Biochemist: What is the target, and where does the binder sit on it?

Structural biologist: It is a DUF7848 domain-containing protein from Streptomyces. A nanobody is modelled against an acidic loop and the helix that follows it. Every structure and binding effect here is a computed estimate, not a measurement.

Biochemist: The target sequence is: MAAWLLTPDRTGSEAIYEVECTSCLAGSGPADDDDGPAVWALRHARQTGHTGFRRIVTDFQRALAAD

The starting nanobody, numbered sequentially rather than by an antibody scheme, is: QVQLQESGGGLVQAGGSLRLSCAASERIDNDYAVGWFRQGPGKEREFAAAIKLRKDRTYYADSVKGRFTISRDNDKNTVYLQMNSLKPDDTAVYYCAAVRNLEGIRTRDLEKYNYWGQGTQVTVSS

Modelled complex:
Amino acid sequence: MAAWLLTPDRTGSEAIYEVECTSCLAGSGPADDDDGPAVWALRHARQTGHTGFRRIVTDFQRALAAD
Amino acid sequence: QVQLQESGGGLVQAGGSLRLSCAASERIDNDYAVGWFRQGPGKEREFAAAIKLRKDRTYYADSVKGRFTISRDNDKNTVYLQMNSLKPDDTAVYYCAAVRNLEGIRTRDLEKYNYWGQGTQVTVSS
């Protein structure tokens, strides 16, 4: 049985960035980098008074046989 | 209302290079993203490359990484796609697209783009 490695998935998937308000669960939606989600969060805080956010970054991996 | 016009397409032999241009009818500010999408024969339109203008951040499909370079001219309303090491599989109509988005998007998502050019044909022969 060949050994298996969990490696970064390089097949066209860049990391996905988003933020989510911890008070009302509204979110920025997915983006290619942190810049947009940060703008969304600051606007959300100004409009609602909600100041807590979770930052979500999704990377992708692939299991490959090491032969 | 932004109107986009592609140019620079044509016929080239495999291994060759072309540079596509996307000219905008109005000044596009730094809140824009500009993307190149392509549609090959019998295929769906797919992401090739994009640039977010605020920081000139660039994004590429795996199939073109290392061969294509997207850039822009600061003094002109023009975005370029330099295509090197062209392969027959790169044959497609290439479309320029733009969207104004302060809060960010995934640039590969073609449904997020509001303005589209009419396309320029690139044909890569063996």

How do they meet?

Structural biologist: In the binder's CDR2, K52, K55, R57 and Y59 face the target aspartates D32, D33 and D35. CDR3 runs along target residues 30 to 32 and reaches W40 and R43 on the helix. Every residue we discuss from 52 upward is the binder's, and lower numbers are the target's.

Biochemist: R57D, I105D and T107S: keep or toss?

Structural biologist: Toss; predicted binding is far worse, with no reliable pose. R57 forms salt bridges with target D33 and D35, so an aspartate there probably meets repulsion. The other edits both alter residues bonded to target D32 and may contribute.

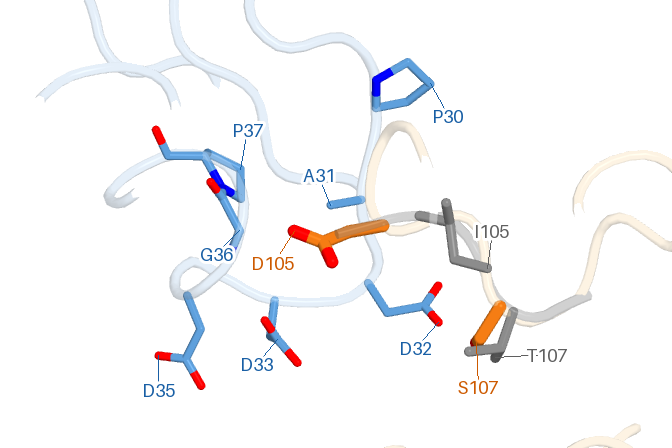
I105D and T107S overlaid on the earlier pose, with old side chains gray, new ones orange, and target residues including P30, A31 and D32 blue. Here and below, any dashes link polar atoms that lie close in one sampled model; only those that persist from model to model count as bonds in the text.

Biochemist: Are L102I, I105V and T107S expected to increase affinity?

Structural biologist: No; little change is expected. V105 adds a backbone hydrogen bond to target P30, while S107 keeps threonine's hydrogen bonds to D32 but loses its packing. I102, like the leucine, only grazes the helix.

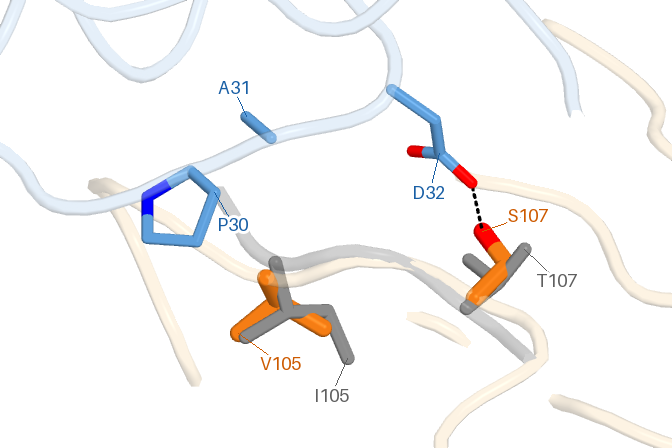
I105V and T107S beside target P30, A31 and D32.

Biochemist: Do L102I, E103Y and I105V reduce the binder's hold?

Structural biologist: No, the predicted hold becomes firmer, making this the best design so far. Y103 trades a salt bridge with target R43 for a hydrogen bond and lies against V39, W40 and R43. I102 also meets R43. Broader coverage of the helix plausibly explains the gain.

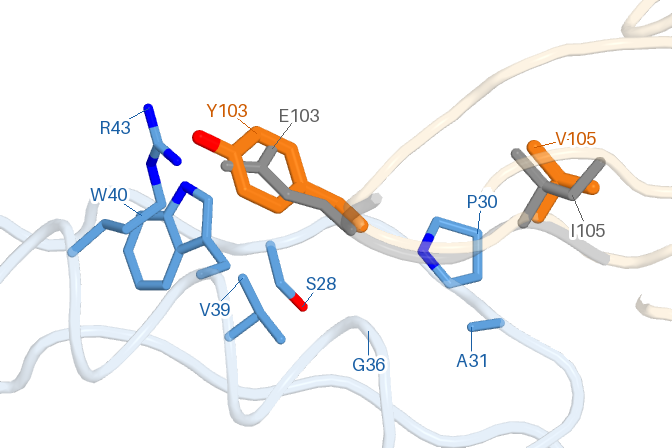
E103Y and I105V with target P30, V39, W40 and R43.

Biochemist: On that design, do Y103E, T107S and K112T leave affinity intact?

Structural biologist: No, computed affinity drops. Glutamate regains the salt bridge to target R43, but neither it nor I102 packs against that residue. S107 loses packing too, while position 112 has no lasting contact. Covering R43 may matter more than pairing with its charge.

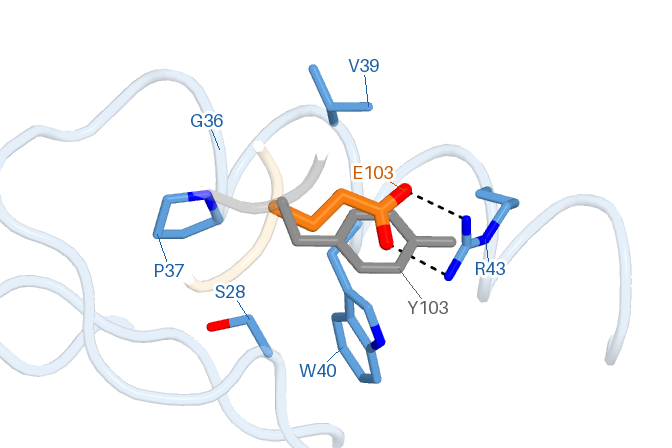
Y103E near target V39, W40 and R43.

Biochemist: R57Y, I102V and T107E: keep or toss?

Structural biologist: Toss; modelled binding is much worse, and the placement becomes uncertain. The mutant removes a positive charge beside target D33 and D35, adds a negative one beside D32 and shortens the side chain touching R43. Any of these could hurt.

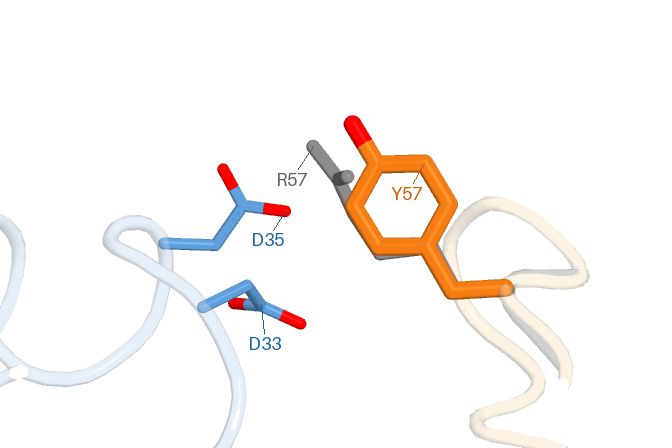
R57Y overlaid on the earlier pose, beside target D33 and D35.

Biochemist: Should Y103V, V105T and T107S raise affinity?

Structural biologist: No; a large decrease is expected, and no clear pose emerges. Valine probably cannot span target V39, W40 and R43 as the tyrosine ring does, though the two edits near D32 may share the blame.

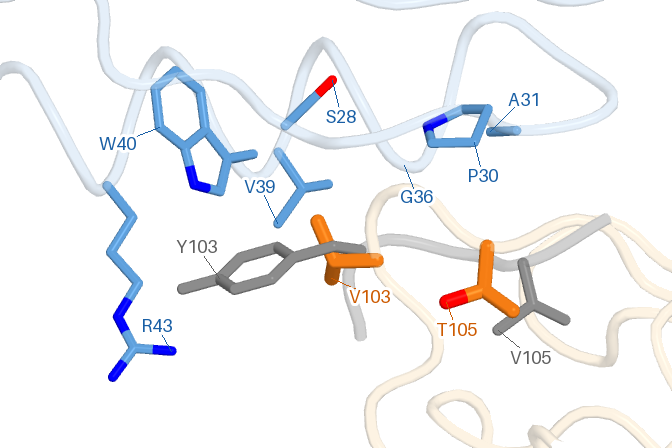
Y103V and V105T with target P30, V39, W40 and R43.

Biochemist: Do Y59S, G104L and R108F loosen the hold?

Structural biologist: Yes, the predicted hold is greatly reduced, without a dependable pose. Y59 hydrogen-bonds to target D33 and R108 pairs with E14, roles that a short serine and an uncharged ring seem unlikely to fill. Leucine may also crowd the CDR3 loop at 104.

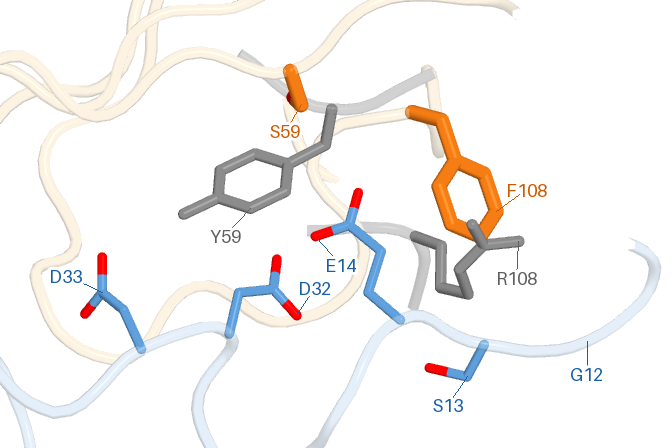
Y59S and R108F near target S13, E14, D32 and D33.

Biochemist: Does affinity survive K55S, I102P and Y103G?

Structural biologist: No, it is predicted to fall steeply, and the binder has no settled position. The edits remove the charge paired with target D35 and the ring covering the helix, while proline may distort CDR3.

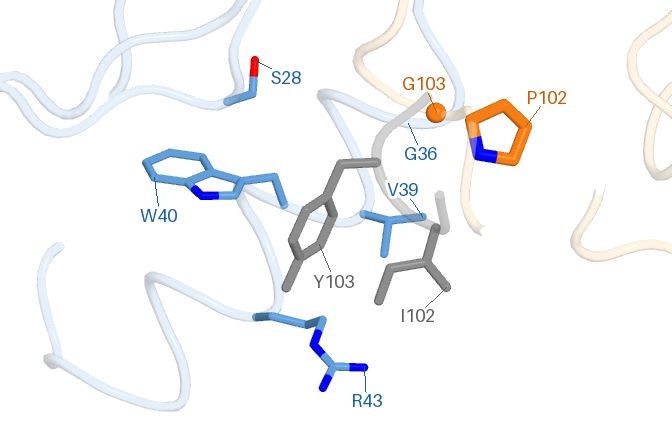
Y103G and I102P overlaid on the earlier pose, near target V39, W40 and R43.

Biochemist: I102L, Y103I and K112T: keep or toss?

Structural biologist: Toss; computed binding worsens greatly, leaving no trustworthy contacts to inspect. Both I102 and Y103 rest against target R43 before the change. My inference is that this surface needs a particular shape as well as hydrophobicity.

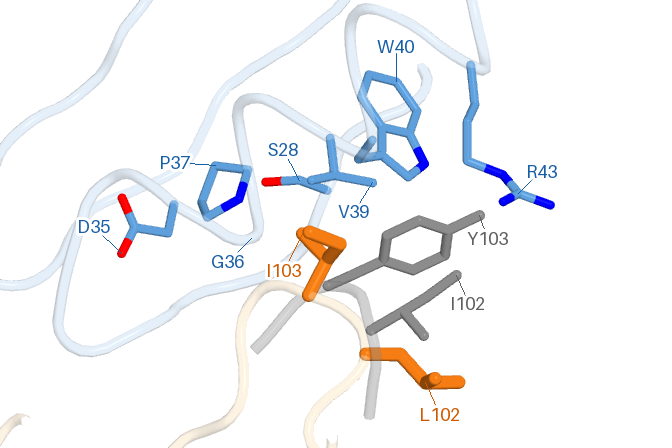
Y103I and I102L overlaid on the earlier pose, near target V39, W40 and R43.

Biochemist: Are K55H, R57H and R108Y expected to strengthen binding?

Structural biologist: No; much weaker binding is expected, with no convincing pose. The original residues form salt bridges with target D35, D33 and E14. Tyrosine and mostly neutral histidine would offer these acids little charge compensation.

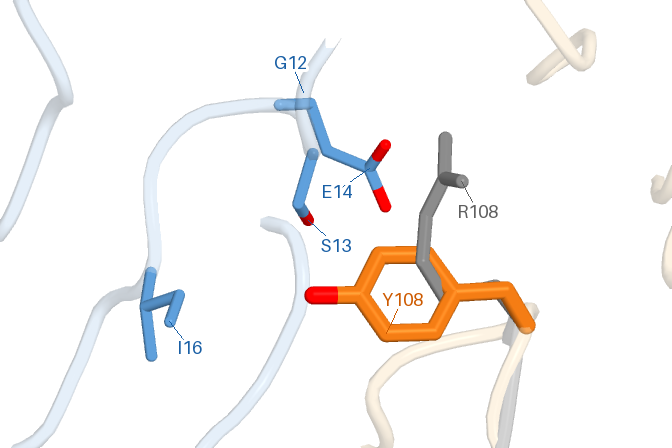
R108Y overlaid on the earlier pose, near target S13, E14 and I16.

Biochemist: Do K55E, Y59N and R106M weaken the grip?

Structural biologist: Yes, the modelled grip weakens. E55 puts negative charge near target D33 and D35, and R57 loses its bridge to D35. N59 hydrogen-bonds to D32 but lacks tyrosine's packing. M106 preserves the packing against I16, P30 and A31, though not the hydrogen bond to S13.

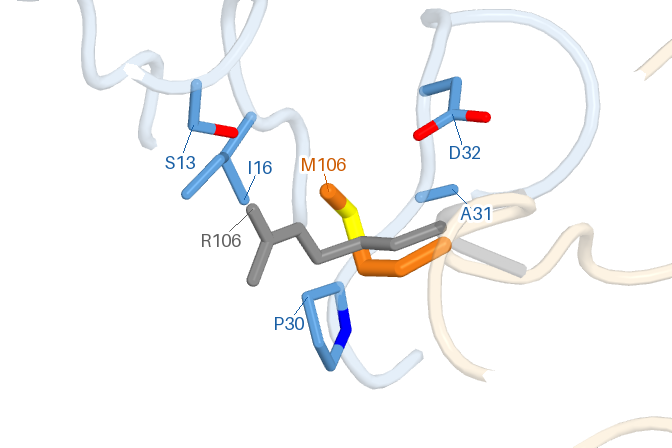
R106M among target S13, I16, P30, A31 and D32.

Biochemist: Do K55H, R106N and T107H leave affinity intact?

Structural biologist: No, predicted affinity drops sharply, and the pose is unresolved. H55 probably gives up the bridge to target D35, N106 has less reach toward I16 and P30, and H107 may be too bulky beside D32.

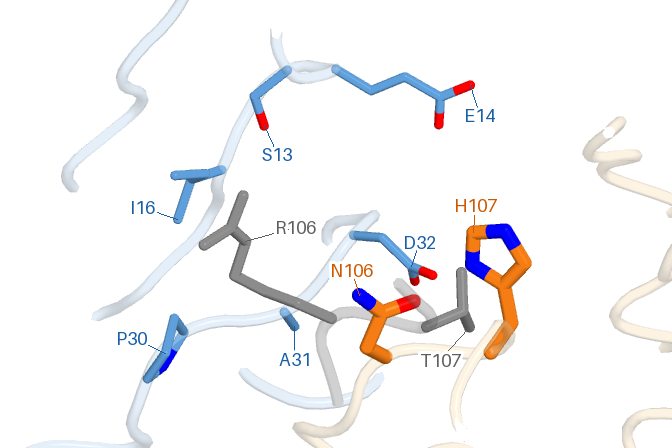
R106N and T107H near target I16, P30, A31 and D32.

Biochemist: R57Y, Y59K and V105R: keep or toss?

Structural biologist: Toss; predicted binding is far poorer, with no reliable placement. R57 and Y59 both engage target D33, and both are replaced. The mutant is more positive overall, which suggests that charge helps only when suitably positioned.

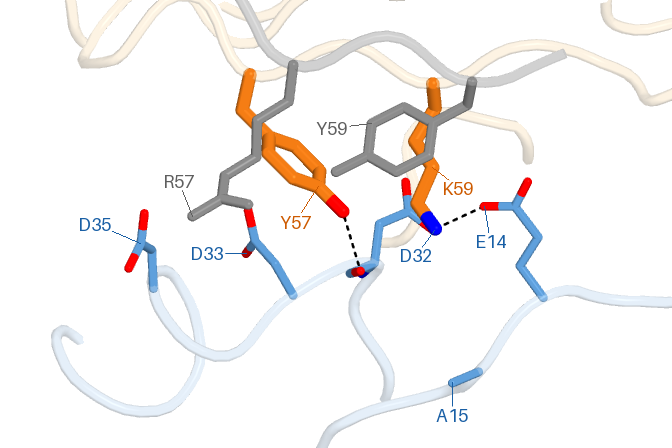
Y59K and R57Y near target E14, D32, D33 and D35.

Biochemist: Should R57K, Y103F and T107M increase affinity?

Structural biologist: No; a decrease is expected. K57 bridges to target D33 but not D35. F103 still covers the helix but cannot hydrogen-bond to R43, and M107 loses the side-chain hydrogen bond to D32. V105's backbone bond to D32 also goes, although R106 gains a salt bridge there.

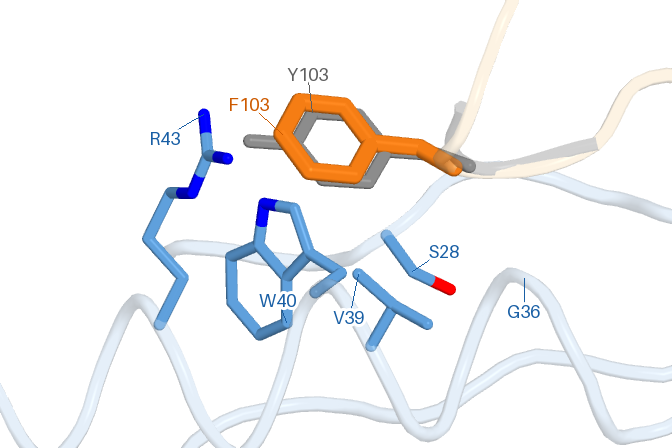
Y103F beside target V39, W40 and R43.

Biochemist: Do D56G, T107S and K112T reduce the hold?

Structural biologist: No, the predicted hold becomes far firmer, and this is now the best design so far. Positions 56 and 112 make no steady contact before or after, and S107 keeps the hydrogen bonds to target D32. Elsewhere, K52 gains a bridge to D32 and R54 settles against D35, while K55 and R57 lose their bridges to D35.

Glycine may help by removing an acid near the aspartates and letting CDR2 adjust. However, no mutant tests it alone, and the contacts don't fully explain so large a gain.

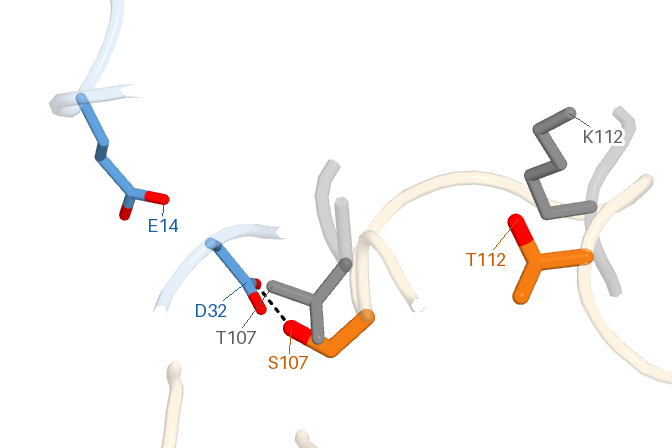
T107S and K112T with target E14 and D32.

Biochemist: From there, do K55W, N101T and V105H preserve affinity?

Structural biologist: No, computed affinity falls a long way, with no well-defined pose. K55 lies against target D35, and V105's backbone bonds to D32, so bulky rings may not fit. N101 only brushes the helix, and its role is unclear.

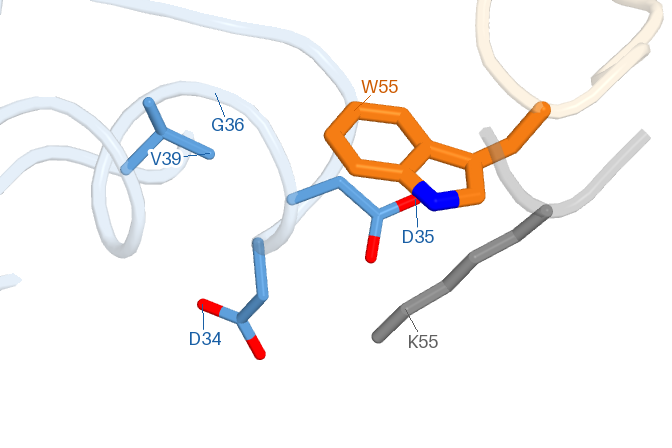
K55W near target D34, D35, G36 and V39.

Biochemist: I102L, V105I and S107T: keep or toss?

Structural biologist: Toss; modelled binding is far worse, and the pose becomes unreliable. I102 touches target V39 and R43, while V105 and S107 bond to D32. All three edits restore starting residues, so the contacts hardly explain the size of the loss. The adjusted interface may be sensitive to small changes in shape.

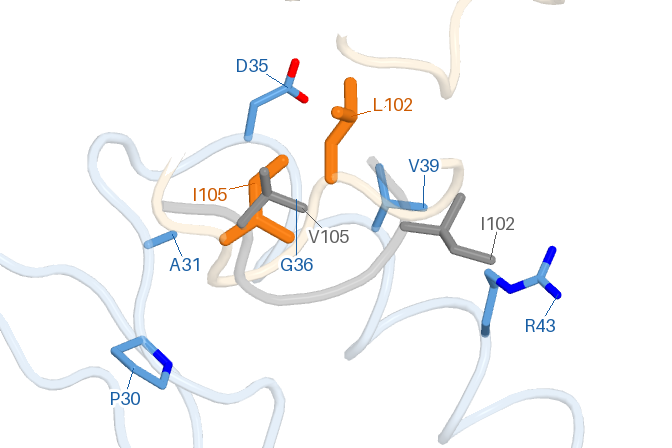
I102L and V105I overlaid on the earlier pose, near target P30, A31, V39 and R43.

Biochemist: Are K52R, K55N and Y103I expected to improve affinity?

Structural biologist: No; a large loss is expected, with no clear placement. Arginine keeps the charge but may not reproduce K52's bridges to target D32 and D33. The other edits replace side chains resting on D35 and W40, so the cause is uncertain.

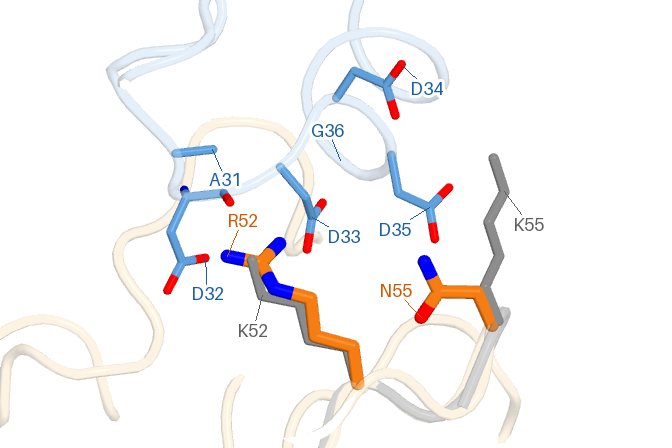
K52R and K55N overlaid on the earlier pose, near target D32, D33, D34 and D35.

Biochemist: Do K52N, K55N and S107N loosen the hold?

Structural biologist: Yes, the predicted hold is much weaker. N52 and N55 hydrogen-bond to target aspartates, but the salt bridges from positions 52 and 57 disappear. N107 also loses serine's side-chain bond to D32. Neutral amides seem poor substitutes here, even though Y103 touches more of the helix.

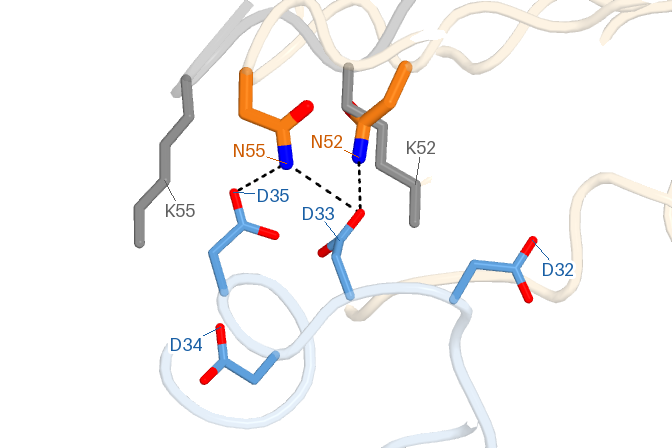
K52N and K55N beside target D32, D33, D34 and D35.

Biochemist: Which design comes out best overall?

Structural biologist: The one carrying D56G, L102I, E103Y, I105V, T107S and K112T. It is predicted to bind far better than the start, with moderate confidence in its interface.

Its sequence is: QVQLQESGGGLVQAGGSLRLSCAASERIDNDYAVGWFRQGPGKEREFAAAIKLRKGRTYYADSVKGRFTISRDNDKNTVYLQMNSLKPDDTAVYYCAAVRNIYGVRSRDLETYNYWGQGTQVTVSS

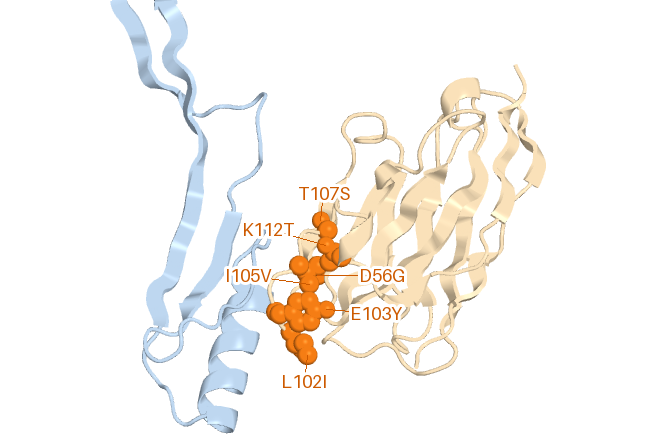
The whole final complex, with the target pale blue, the binder pale orange and side chains that differ from the start as orange spheres.

Biochemist: What does this target want from a binder?

Structural biologist: The predictions favor well-placed positive charges facing the target's D32 to D35 stretch, supplied by binder K52, R54 and R57, with K55 packed alongside. Y59 adds a hydrogen bond to target D33, and R108 pairs with E14.

In CDR3, they favor isoleucine at 102 and tyrosine at 103 against the target helix, and a long side chain at 106 over P30 and A31. Target D32 is held by the backbone of a compact V105 and by a small hydroxyl residue at 107. Glycine at 56 may help indirectly.

They disfavor acids facing the aspartates, neutral replacements for the salt-bridging residues, loss of the ring at 103, and bulk at 105 or 107. Because the edits come in groups, each single-position preference remains an inference.